# Designing a minibinder against major sperm protein

The target was major sperm protein from Onchocercidae.

Target sequence: MAQSVPPGDIHTQPGSKIVFNAPYDDKHTYHIKITNAGGRRIGWAIKTTNMRRLGVDPPCGVLDPKENVLMAVSCDTFDASKEDINNDRITIEWTNTPDGAAKQFRREWFQGDGMVRRKNLPIEYNL

Starting binder: QSKLERMVKELRQLFEDFIEEAESMFRFFGRKVKRAGGLTEEIAKEFMKVFIEMLKDYSSQFIEIIEKYLQ

Computed backbone of the complex, before any changes:
Amino acid sequence: MAQSVPPGDIHTQPGSKIVFNAPYDDKHTYHIKITNAGGRRIGWAIKTTNMRRLGVDPPCGVLDPKENVLMAVSCDTFDASKEDINNDRITIEWTNTPDGAAKQFRREWFQGDGMVRRKNLPIEYNL
Amino acid sequence: QSKLERMVKELRQLFEDFIEEAESMFRFFGRKVKRAGGLTEEIAKEFMKVFIEMLKDYSSQFIEIIEKYLQ
């Protein structure tokens, strides 16, 4: 039943982008609050475009309705004058969990019959 | 890498995300149609609502990318 219903919304704080600020000579870490704004439990996971520079923790999880999680997004040191800074983003994917599933993330939920939704958060690097 | 090349790369990545989400949506609604034994008005309305919201979301993101590179 849960996988026969489109997933509800999530909200993020920040809502539209992630901003890192110079100088990039030390590791930066910010937190993103991900909230399940829908009426059903969701499984969620992160994709990133730059696994070398960007880290996320936790990279996946399960959220009941109205529940939230703080996810750390980190940026390792780099030389902004020599690297591409304009194409990084975090993608949050989510789908309804099956009825009766344990509250433990399973990647297989994203391969099943349920709809998968996505939210992109681009990374802006201030110089 | 030129500004135009960076913009095109961002647009391509966003388009790939859009396609993946649209394919998931089409599979989901295709199964609903099959289970119902055909397309019903109820399923069509639900599909249109979900698809319109997806289009609004991605359209705003495409526009933001283009505006970032316009001066």

All structures and binding outcomes here were predicted by computation, and none was measured.

## Arginine in place of Glu21

The first variant reversed a charge in the binder's first helix. Glu21 had no known partners, because the starting design, our initial reference, could not be placed reliably on the target.

With arginine there, the binder was predicted to bind less strongly. Its placement was also uncertain, so contacts could not explain the decline.

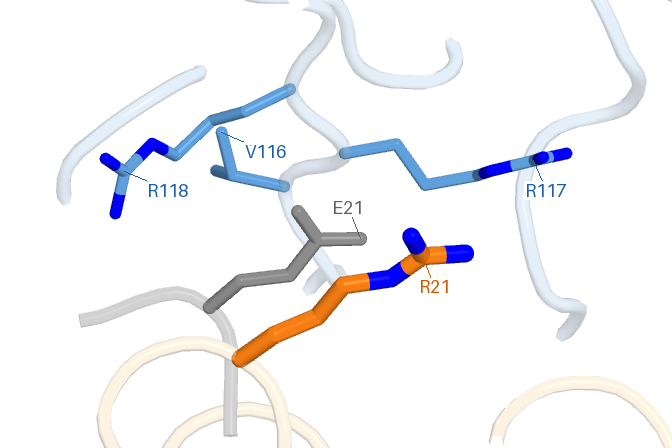
Arginine in place of Glu21 near target Val116, Arg117 and Arg118, with the old side chain gray, the new one orange and target residues blue. The close-ups each come from a single predicted structure, whose polar contacts are dashed; the text goes by what most predictions agree on, which may be fewer bonds.

## Tyrosine in place of Met25, lysine in place of Arg31

Neither of the original first-helix residues had identifiable contacts. With both replacements, the binder likely ranked alongside the reference. It still had no dependable position, and the pair was dropped.

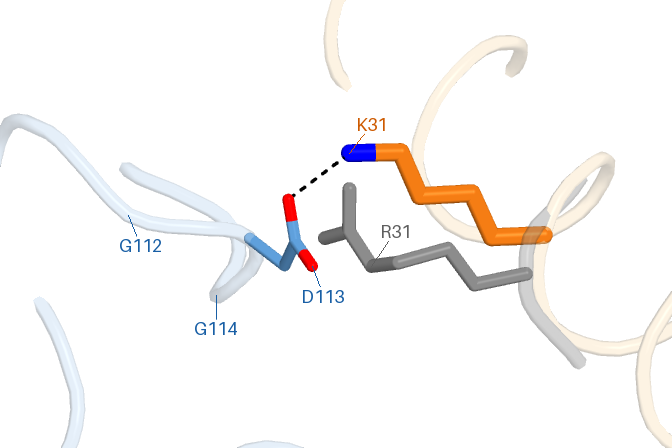
Lysine in place of Arg31, near target Gly112, Asp113 and Gly114.

## Glutamate in place of Phe28

This replacement exchanged a first-helix aromatic ring, its partners unknown, for a negative charge. Predicted binding suffered. Losing hydrophobic surface may have mattered, but neither structure was reliable enough to tell.

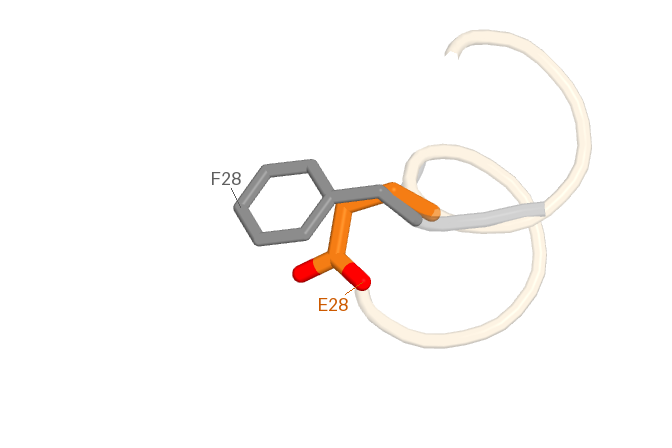
Glutamate in place of Phe28, with the old binder superimposed on the new pose.

## Aspartate in place of Glu64

Glu64, in the second helix, likewise had no assignable contacts. If shortened to aspartate, it was expected to leave binding about as strong. Asp64 made no consistent contact with the target, and the reference stood.

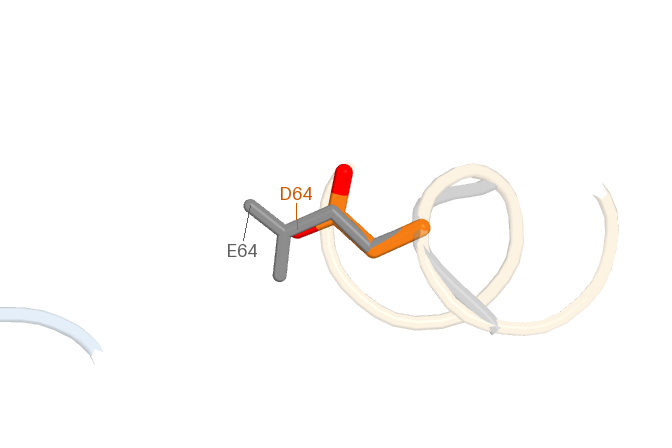
Aspartate in place of Glu64, with no target residue near enough to show.

## Valine in place of Asp17, asparagine in place of Glu21

These replacements removed two first-helix acids whose partners were unknown. Predicted binding improved, and the variant became the reference.

The binder now had a defined position. Val17 rested against target Asn120, while Asn21 lay against target Arg118 and hydrogen-bonded to its backbone. A compact hydrophobic group and a neutral amide plausibly suited this target strand, though neither replacement could be credited alone.

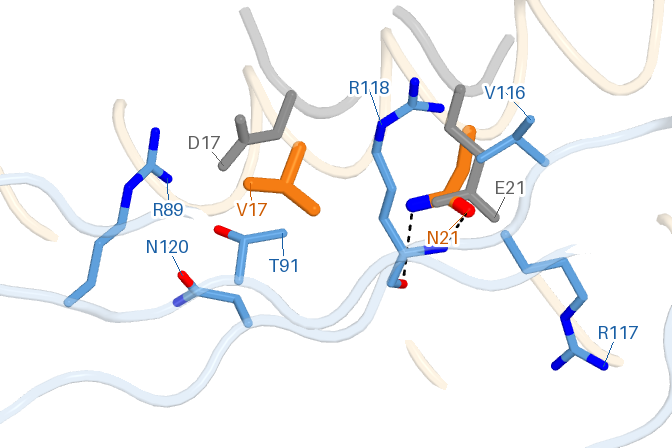
Valine in place of Asp17 and asparagine in place of Glu21, near target Thr91, Arg117, Arg118 and Asn120.

## Valine in place of Glu20

In the first helix, Glu20 lay against target Arg118 and formed a salt bridge with it. With valine instead, the binder was predicted to bind far less strongly. It lost its defined position, probably because valine could not pair with the arginine's charge.

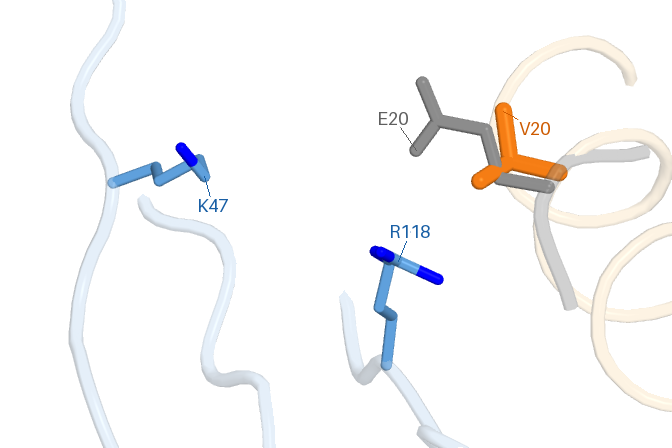
Valine in place of Glu20, near target Lys47 and Arg118.

## Glycine in place of Gln13

Gln13, also in the first helix, hydrogen-bonded to target Asn87, including its backbone. It leaned on target Arg89 too, bonding to it through its own backbone. With glycine, the binder likely ranked above the reference, and the replacement was kept.

Gly13 only grazed Arg89, so the contacts did not explain the gain. Removing the side chain may have let the helix settle more comfortably.

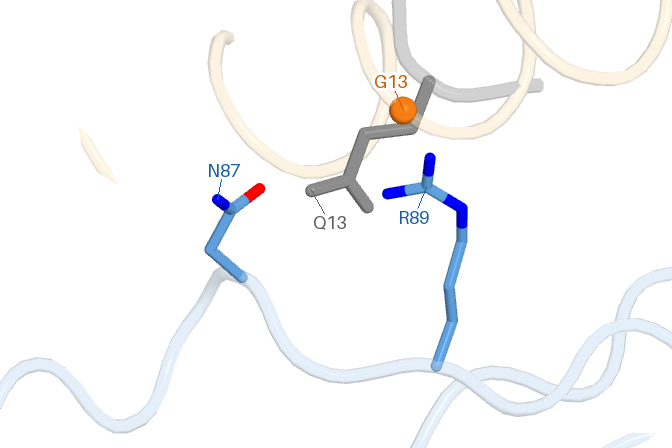
Glycine in place of Gln13, near target Asn87 and Arg89.

## Arginine in place of Glu20

In the new reference, Glu20 held target Arg118 through packing, a salt bridge and a hydrogen bond from the binder's backbone. On reversing its charge, modelled binding suffered greatly. No reliable placement remained, consistent with repulsion between the two arginines.

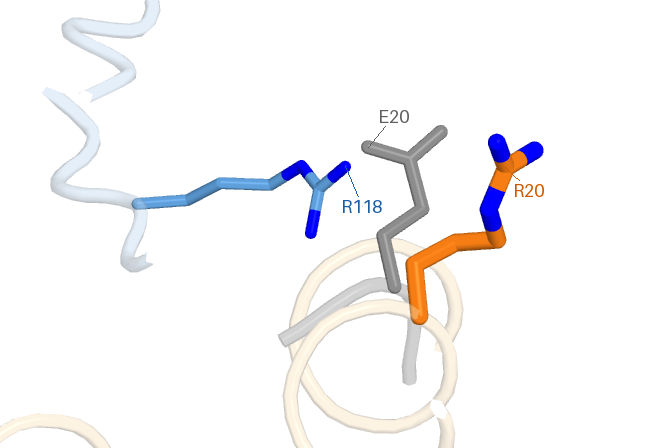
Arginine in place of Glu20, beside target Arg118.

## Serine in place of Glu20

Next, a small, neutral, polar residue replaced the same partner of target Arg118. The binder was expected to bind less strongly.

Ser20 preserved the packing and backbone hydrogen bond but lacked the salt bridge. Together with the valine and arginine variants, this suggested that the negative charge itself mattered.

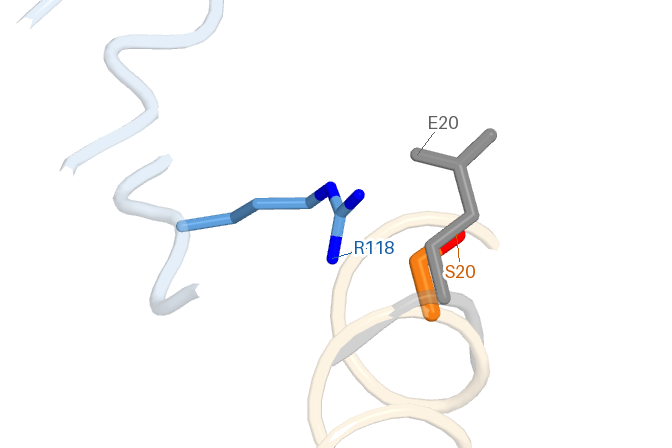
Serine in place of Glu20, beside target Arg118.

## Glutamine in place of Arg6, methionine in place of Asn21

Early in the first helix, Arg6 touched target Asn86. Asn21 touched target Arg117 and Arg118, hydrogen-bonding to the latter's backbone. With both replacements, the binder likely ranked level with the reference, which was retained.

Gln6 still reached Asn86, and Met21 kept only the Arg117 contact. Binder Glu20 also came near the like-charged target Glu93. The hydrogen bond from position 21 seemed dispensable, at least in this pairing.

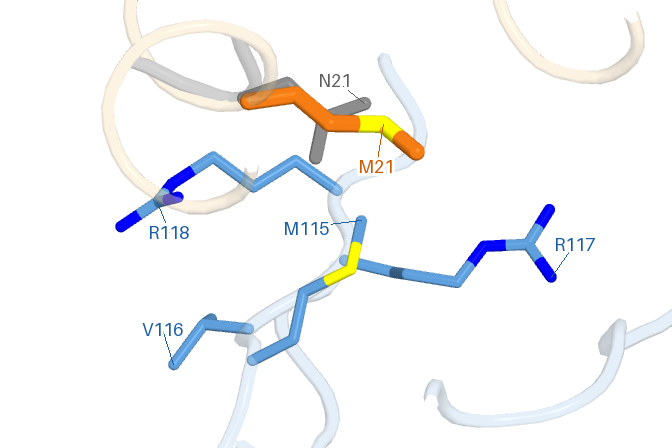
Methionine in place of Asn21, near target Met115, Val116, Arg117 and Arg118.

## Glutamine in place of Tyr58

From the second helix, Tyr58 hydrogen-bonded to the backbone of target Arg118. Computed binding was essentially unaffected by glutamine, and tyrosine stayed.

Gln58 found no lasting partner, and binder Asn21 lost its contact with target Arg117. Apparently neither lost interaction contributed much.

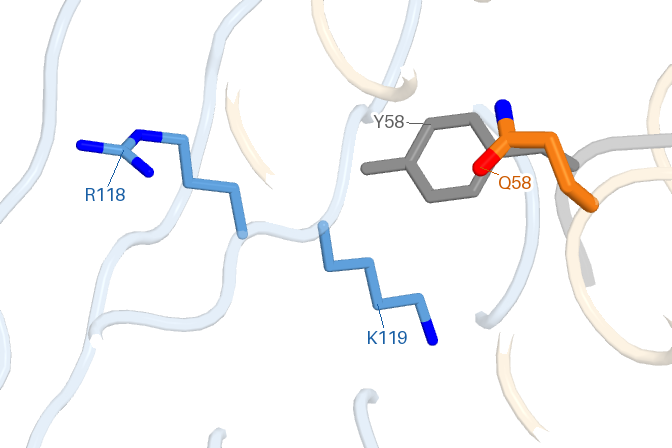
Glutamine in place of Tyr58, near target Arg118 and Lys119.

## Leucine in place of Val17

Val17 nestled among target Thr91, Arg118 and Asn120. Given the larger leucine, the binder was predicted to bind less strongly.

Leu17 kept Arg118 and Asn120 but traded Thr91 for target Lys119. Elsewhere, binder Glu16 lost its salt bridge to target Arg89, Glu20 its backbone hydrogen bond to target Arg118, and Asn21 its contact with target Arg117. The extra bulk probably nudged the helix out of position.

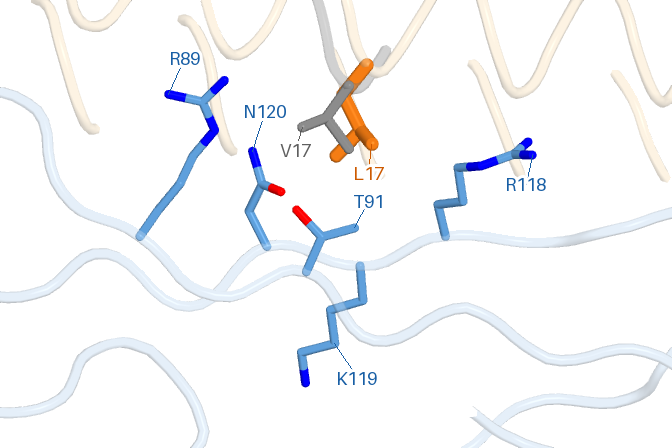
Leucine in place of Val17, near target Arg89, Thr91, Arg118, Lys119 and Asn120.

## Glutamine in place of Glu10

Glu10, in the first helix, had no regular partner on the target. With its neutral counterpart, the binder likely ranked above the reference, and glutamine was carried forward.

Gln10 settled against target Pro122. Shedding the charge may have eased its approach to a strand that also carried Glu124.

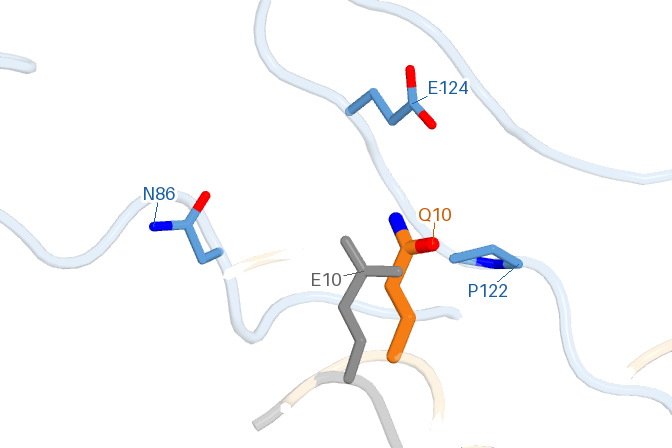
Glutamine in place of Glu10, near target Asn86, Pro122 and Glu124.

## Isoleucine in place of Phe28

Phe28 now sat against target loop residues Ser4, Val5, Pro6, Gly114 and Met115. With isoleucine, predicted binding suffered badly.

The binder could no longer be placed with confidence. Since glutamate had also lost ground here, this patch probably favored a broad aromatic ring, and hydrophobicity alone seemed insufficient.

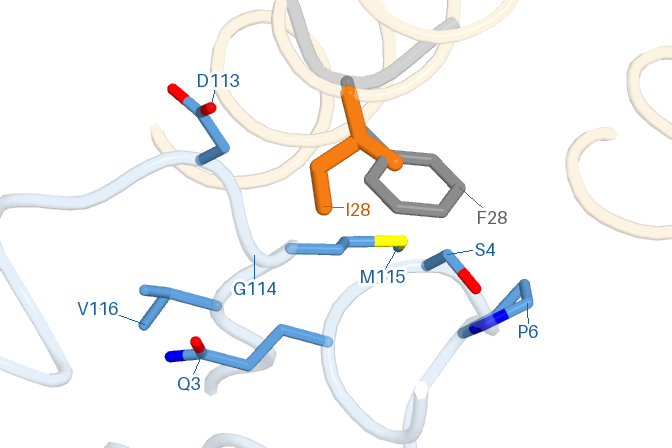
Isoleucine in place of Phe28, superimposed on the earlier design's pose near target Ser4, Pro6, Gly114 and Met115.

## Serine in place of Glu5

Near the start of the first helix, Glu5 only brushed target Asn86. With serine, the binder was expected to bind about as strongly. Ser5 made similarly faint contact, suggesting a peripheral position, and was not kept.

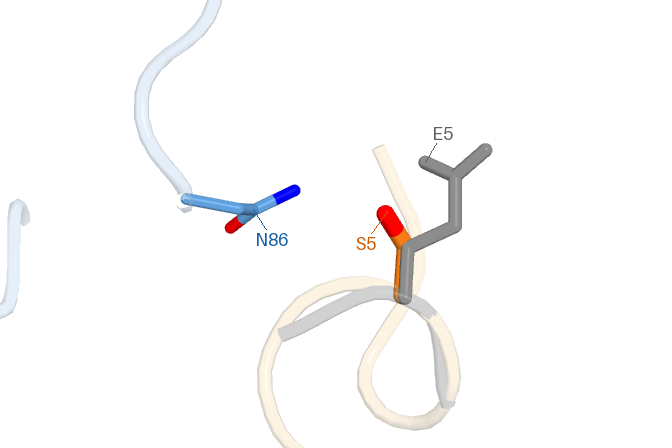
Serine in place of Glu5, near target Asn86.

## Aspartate in place of Lys68

Late in the second helix, Lys68 formed a salt bridge with target Glu124 but also sat near the positive target Lys17. With aspartate, the binder likely ranked above the reference, and it took over that role.

Asp68 made only slight contact with Lys17. Meanwhile, binder Gln1 gained contact with target Asp84, and binder Glu64 hydrogen-bonded to target Ser16. Relieved repulsion and these new contacts may have outweighed the lost salt bridge.

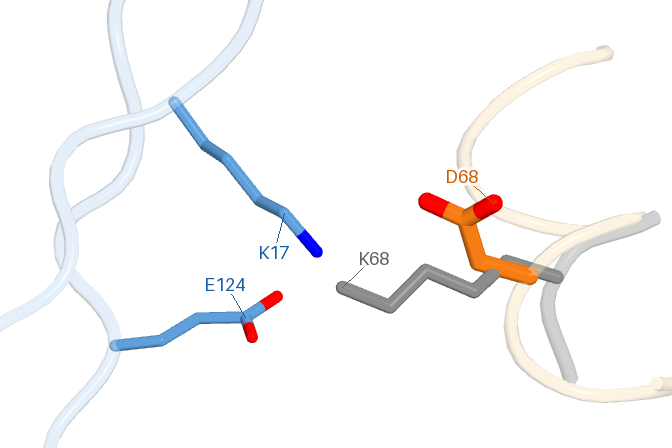
Aspartate in place of Lys68, near target Lys17 and Glu124.

## The final design

The best design combined Gln10, Gly13, Val17, Asn21 and Asp68. It ranked far above the start in predicted binding, with a confidently modelled interface.

Final binder: QSKLERMVKQLRGLFEVFIENAESMFRFFGRKVKRAGGLTEEIAKEFMKVFIEMLKDYSSQFIEIIEDYLQ

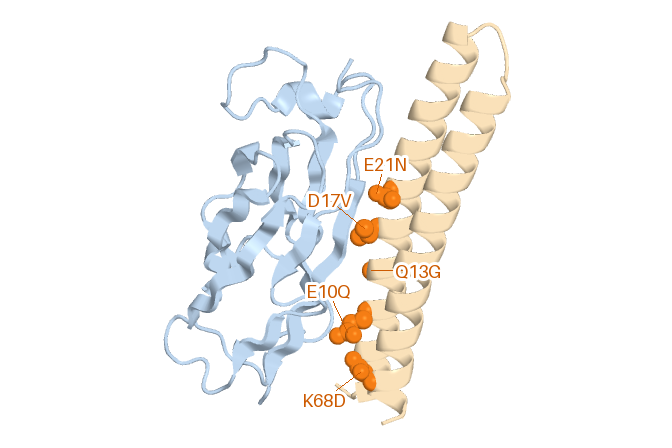
The final complex, with the target pale blue, the binder pale orange and side chains that differ from the start as orange spheres.

## What this target wants

The predictions favored a helix laid along the target strand around Arg118. Its most sensitive positions were 20, where glutamate paired with that arginine, and 28, where phenylalanine covered the target loops around Pro6 and Met115.

Around those anchors, they favored compact valine at binder position 17, glycine at 13, neutral amides at 10 and 21, and aspartate over lysine at 68. Positions 5 and 58 tolerated the replacements tried, and not every hydrogen bond needed preserving.

They argued against removing the negative charge at 20, giving up the ring at 28, enlarging 17 to leucine, or placing positive charges at 20, 21 or 68, near the target's own basic residues.